# Mutational analysis of a minibinder against a 2Fe-2S ferredoxin-type protein

The target was a bacterial 2Fe-2S ferredoxin-type domain-containing protein.

Target sequence: MGGTNPYIQKAEVELPTKAYRVTFIFPDKSEREVIVQPDRIPYGHTGLPGSILDIAMGNGVELEHVCGGVCACSTCHVMVKKGLETCNEGTDDEFDQLDEAPVTTLQSRLGCQCVPNGSADVVVEIPAVNKNLVKEGH

Starting binder sequence: NREEREALEEEYRRMKRMEESISFRLMKARAKGDEAKMRHLIEMLIELYEEMRAVREALRRVQ

All structures were modelled, and every effect on binding is a prediction rather than a measurement.

## Trial 1: L48Y

The predicted effect of L48Y was to reduce binding relative to the reference (the best design so far, here the starting sequence). Neither design docked reliably, so contacts could not explain the cost of this helix 2 mutation. L48 was kept.

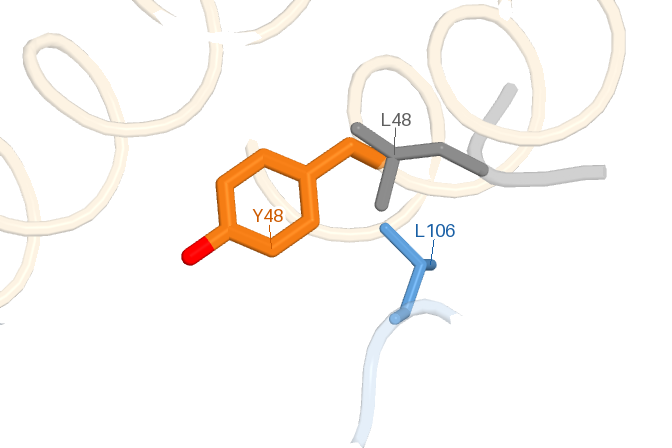
L48Y and target L106, with the old side chain in gray, the new one in orange and the target in blue. These views use one predicted model apiece and draw its polar contacts as dashes; the discussion ignores those that don't recur across predictions.

## Trial 2: R14V+E47D

With R14V+E47D, in helices 1 and 2 respectively, binding was expected to decrease. The binder's placement remained uncertain, and the loss could not be assigned to either mutation. Both were discarded.

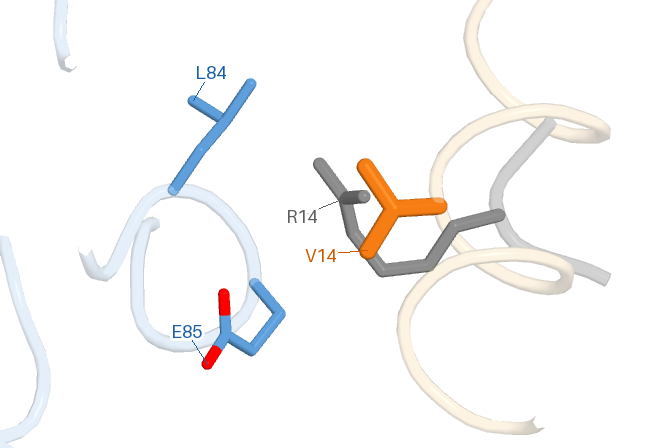
R14V with target L84 and E85.

## Trial 3: L41I

Adopting L41I was predicted to bring essentially no change in binding. This conservative exchange in helix 2 still gave no dependable binding mode, and the reference stood.

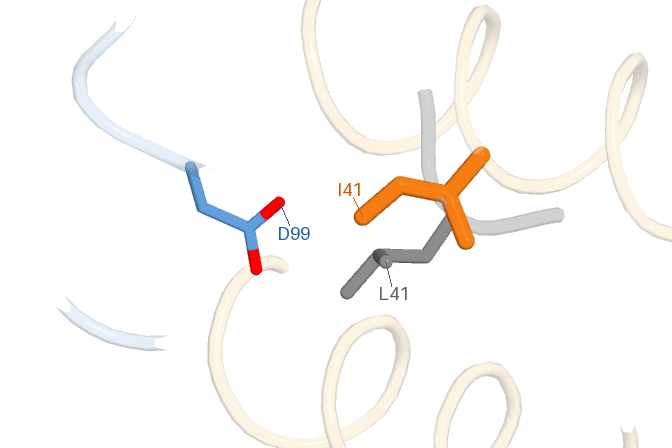
L41I with target D99.

## Trial 4: F24R

When F24R was made, the design was predicted to bind better. The previously unsettled binder took a defined position, with R24 in helix 1 forming a salt bridge to target D92. Matching this acidic surface with a positive charge probably helped orient it. The variant became the reference.

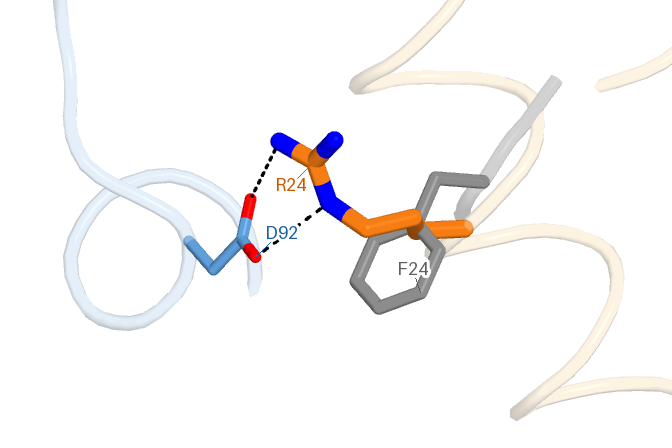
F24R with target D92.

## Trial 5: R14H

R14H reduced predicted binding and was rejected. R14, in helix 1, had only grazed target L84, E85 and E89, yet with histidine the docking became uncertain again. A long, positively charged side chain may have mattered near these glutamates even without close contact.

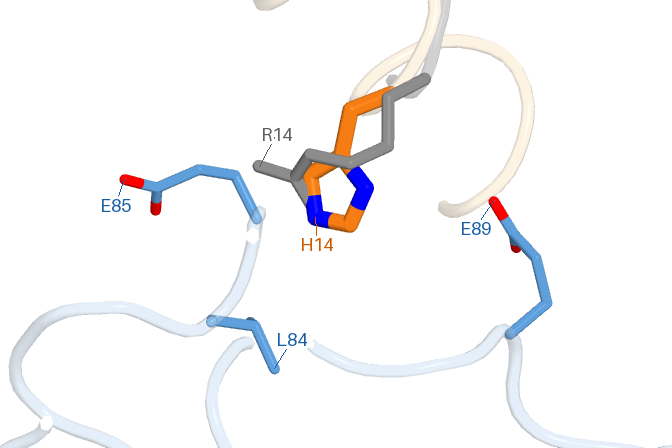
R14H with target L84, E85 and E89.

## Trial 6: S21K

Once S21K was introduced, binding was expected to increase. The helix 1 serine had scarcely reached target D92 and F95, whereas lysine formed a salt bridge to E89 and lay against F95. Binder M18 also settled onto that ring. Lysine's charged tip and aliphatic stem plausibly suited this mixed acidic and aromatic patch, and S21K was carried forward.

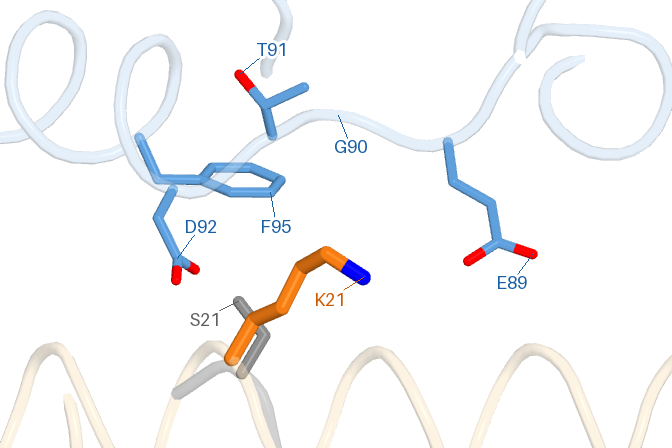
S21K with target E89, D92 and F95.

## Trial 7: R17M

Taking on R17M resulted in a predicted loss of binding. R17, in helix 1, had rested against target E89 and formed a salt bridge with it; with methionine, the binder could not be placed reliably. Because methionine is also long and flexible, the missing charge was the likely cause. R17 was retained.

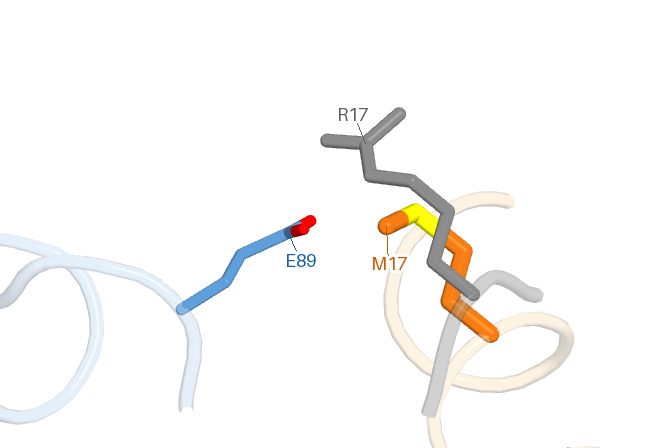
R17M with target E89.

## Trial 8: E11K+M18Y

With E11K+M18Y made in helix 1, the design was predicted to bind better. Position 11 had no persistent target contact before or after. Y18 kept methionine's packing against target F95 and added both packing against L106 and a hydrogen bond to its backbone.

Elsewhere, binder K21 lost its salt bridge to target E89, and binder R14 came near the like-charged target R109. Tyrosine's new contacts may have outweighed these costs, although neither mutation was tested alone. Both entered the reference.

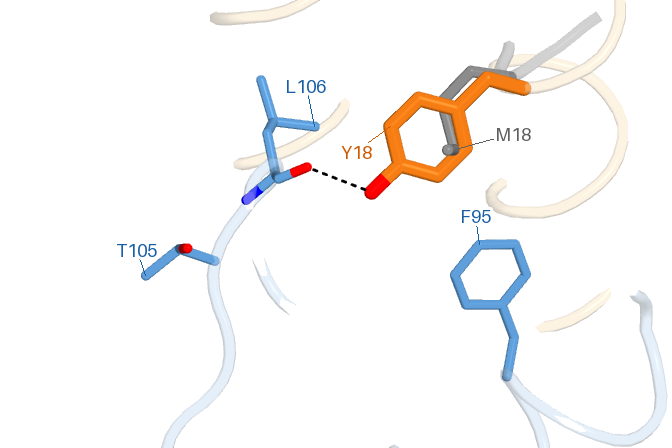
M18Y with target F95, T105 and L106.

## Trial 9: Y18W

The computed effect of Y18W was a large reduction in binding. Tryptophan lay against target L84 and L106, giving up tyrosine's F95 packing and its hydrogen bond to the L106 backbone. Binder R14 also lost a hydrogen bond to the target L84 backbone, although binder R17 and K21 gained contacts with target E89. The larger ring, lacking a hydroxyl, apparently fitted this site poorly. Y18 was kept.

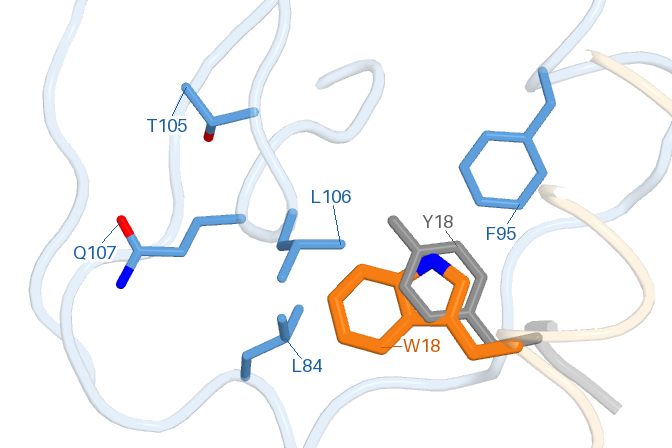
Y18W with target L84, F95 and L106.

## Trial 10: I22Y

With I22Y in place, binding was expected to fall sharply. I22, in helix 1, had only brushed target L106, whereas tyrosine packed against F95. Binder Y18 shifted to target E89, losing both its contacts with L106, and binder K21 left target G90. The added ring seemed to displace Y18, which a new salt bridge from binder R25 to target D96 did not offset. I22Y was discarded.

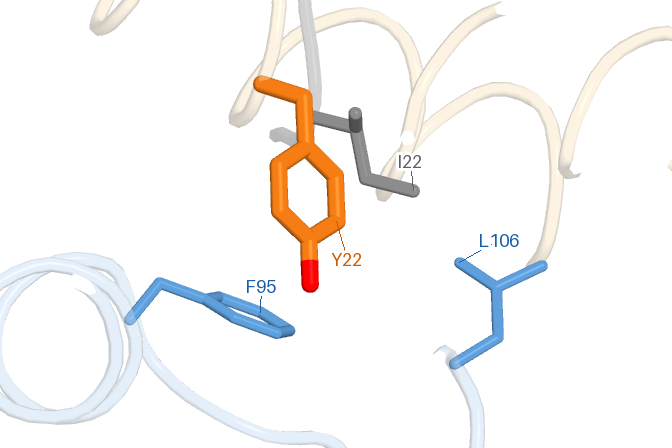
I22Y with target F95 and L106.

## Trial 11: K21N+H40N

Adopting K21N+H40N gave a predicted improvement in binding. K21 had lain along target G90, T91 and F95; N21 kept the F95 contact and hydrogen-bonded to D92. In helix 2, N40 preserved histidine's hydrogen bonds to the backbone and side chain of target T104 and added packing against V103.

Nearby, binder K37 gained a salt bridge to target D99 and a hydrogen bond to the A101 backbone, and binder M44 reached target T104. The compact amides may have allowed a closer fit. Both mutations were carried forward.

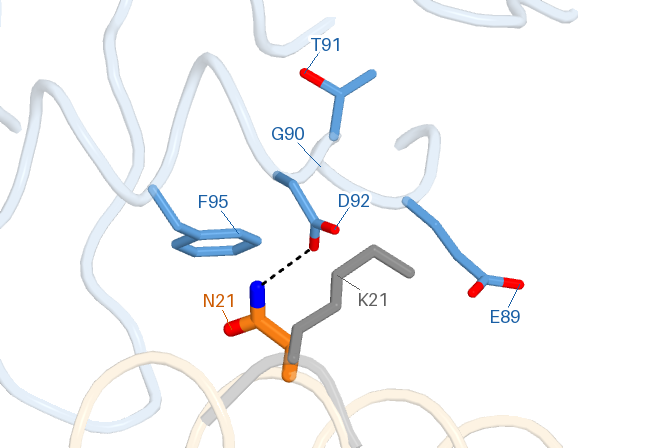
K21N with target G90, T91, D92 and F95.

## Trial 12: R14I

When R14I was made, the design was predicted to bind worse. Despite its proximity to target R109, arginine had hydrogen-bonded to the backbone of target E85 and C87 and packed against E89. Isoleucine, whose side chain cannot donate such bonds, merely skimmed E89. This loss probably outweighed the contacts binder R24 gained with target D92 and D96. R14 stayed.

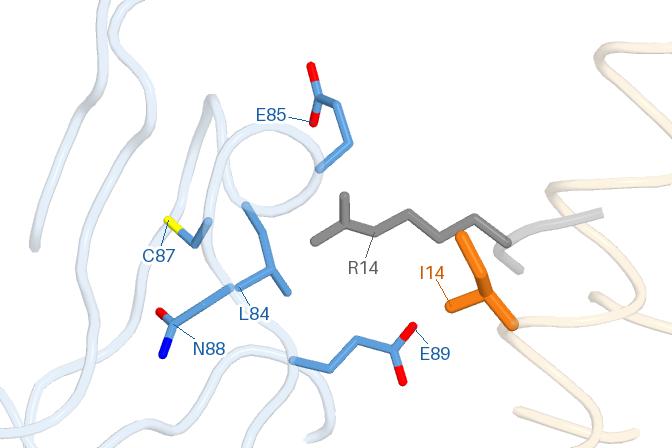
R14I with target E85, C87 and E89.

## Trial 13: E51M+R56M

E51M+R56M did essentially nothing to predicted binding. Position 51 made only marginal contact with target L106 in either form, and position 56 made no lasting contact, suggesting that both helix 2 sites were peripheral. The reference was unchanged.

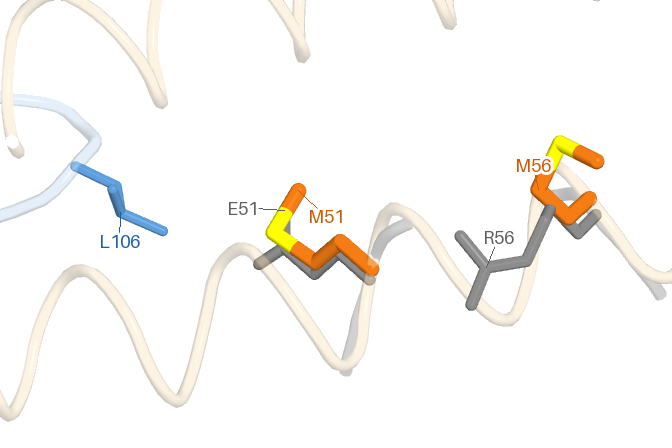
E51M+R56M with target L106.

## Trial 14: N40T

Once N40T was introduced, binding was expected to decrease. Threonine hardly reached target T104, forfeiting asparagine's hydrogen bonds there and its packing against V103. Binder K37 lost its salt bridge to target D99, and binder M44 lost its packing against T104. Although polar, threonine was probably too short to hold this target loop, and it was rejected.

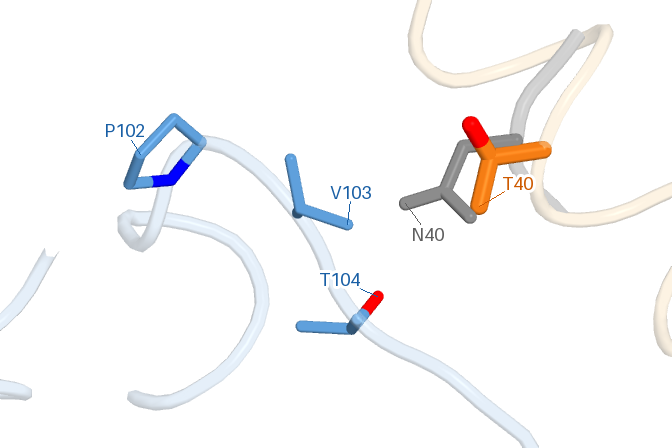
N40T with target P102, V103 and T104.

## Trial 15: N40H

The reversion N40H resulted in a predicted loss of binding. Histidine maintained the hydrogen bonds to target T104 but not the V103 packing. Binder K37 traded its salt bridge to target D99 and its bond to A101 for a hydrogen bond to the D99 backbone, and binder M44 withdrew from target T104. This isolated a benefit of N40, apparently from a snugger fit against the loop. Asparagine was retained.

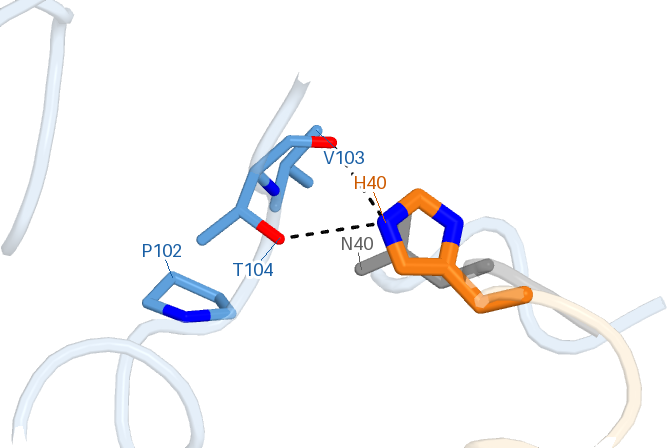
N40H with target P102, V103 and T104.

## Trial 16: N21Y+E47Y

With N21Y+E47Y made, the design was predicted to bind far worse. Y21 still packed against target F95 but hydrogen-bonded to its backbone instead of to D92. Y47 only grazed target L106, against which glutamate had rested.

Binder Y18 lost its hydrogen bond to target L106, R25 its packing against target F95, and K28 its salt bridge to target D96. Binder R13 and R17 gained contacts around target E89 and G90, suggesting that the added bulk shifted helix 1. Neither mutation was isolated, and both were dropped.

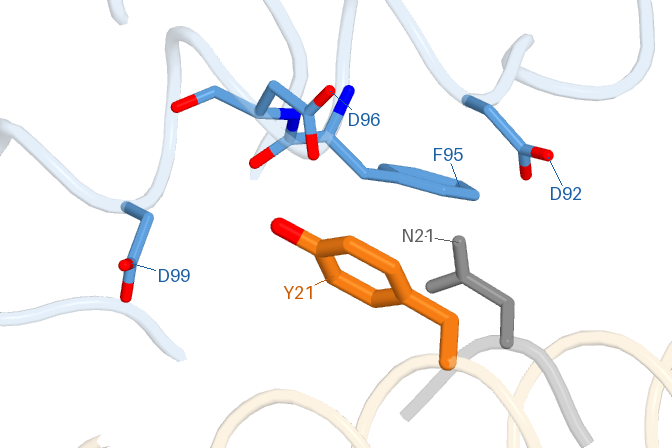
N21Y with target D92, F95, D96 and D99.

## Trial 17: N21D

The modelled effect of N21D was to reduce binding. Aspartate preserved the packing against target F95 but replaced the hydrogen bond to D92 with a close approach of negative charges. Repulsion was the likely cause, despite new contacts from binder R24 to target D92 and D96. N21 was kept.

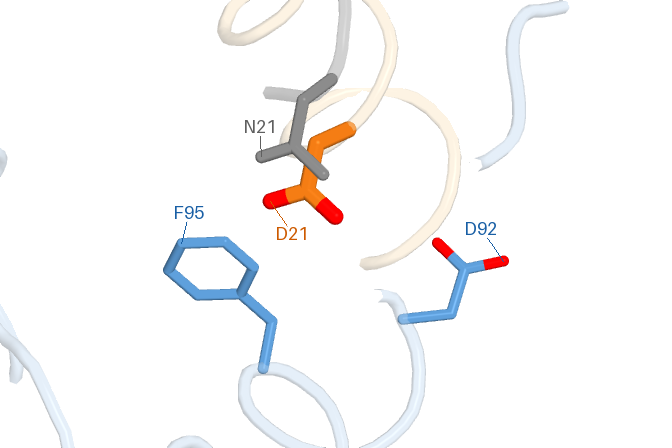
N21D with target D92 and F95.

## Trial 18: E50R

With E50R in place, binding was expected to stay level with the reference. Neither side chain at this helix 2 position engaged the target consistently, so added positive charge seemed of little use without a partner. The mutation was not adopted.

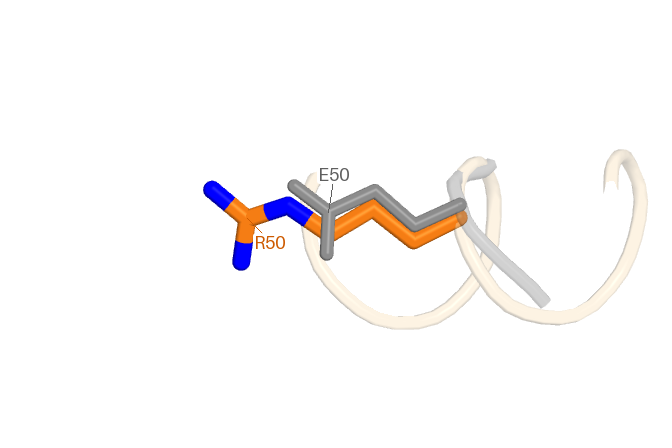
E50R, with no target residue near enough to be drawn.

## Trial 19: R14K+N21D

Taking on R14K+N21D produced a large predicted loss of binding. Lysine lost arginine's hydrogen bonds to the backbone of target E85 and C87 and only brushed E89. D21 again sat beside target D92, with the same gains at binder R24 as in trial 17. The pair fared worse than N21D alone, suggesting that position 14 needed arginine's guanidinium group as well as its charge. Both mutations were discarded.

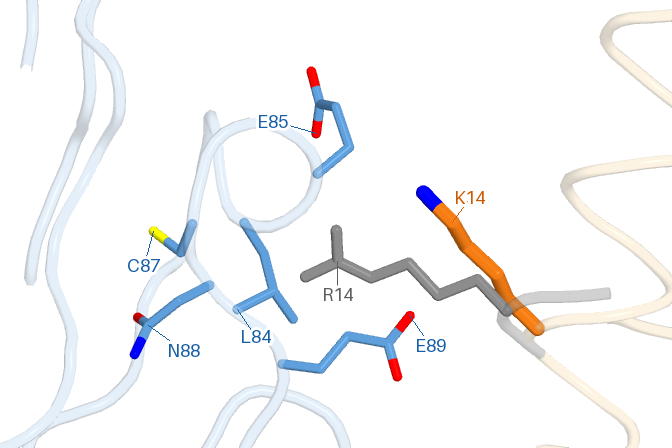
R14K with target E85, C87 and E89.

## Final design and target preferences

The best design was that of trial 11, which differed from the start by E11K+M18Y+S21N+F24R+H40N. It was predicted to bind far better than the starting binder, and its interface was modelled with confidence.

Final binder sequence: NREEREALEEKYRRMKRYEENISRRLMKARAKGDEAKMRNLIEMLIELYEEMRAVREALRRVQ

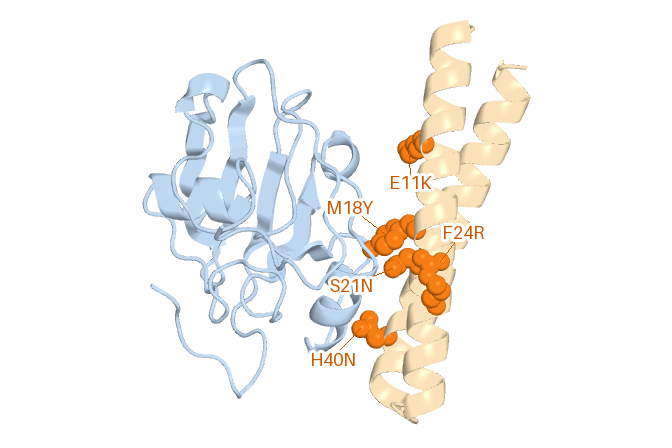
The final complex, with the target in pale blue, the binder in pale orange and side chains that differ from the start as orange spheres.

The predictions favored a binder that met the target's acidic residues with well-placed positive charges: binder R17 with target E89, R24 with D92, K28 with D96, and R25 and K37 with D99. At binder position 14, they favored arginine, which could hydrogen-bond to the target backbone.

Target F95 and L106 provided the main hydrophobic surface. Tyrosine at binder position 18 spanned both and bonded to the L106 backbone, while binder M44, E47 and L48 also covered L106. Asparagine was favored at binder position 21, against target D92 and F95, and at position 40, against target V103 and T104.

The predictions disfavored replacing binder R14 or R17, placing an acid beside target D92, using threonine or histidine at position 40, and adding aromatic bulk at or around binder Y18. Changes at peripheral binder positions 50, 51 and 56 offered no predicted gain.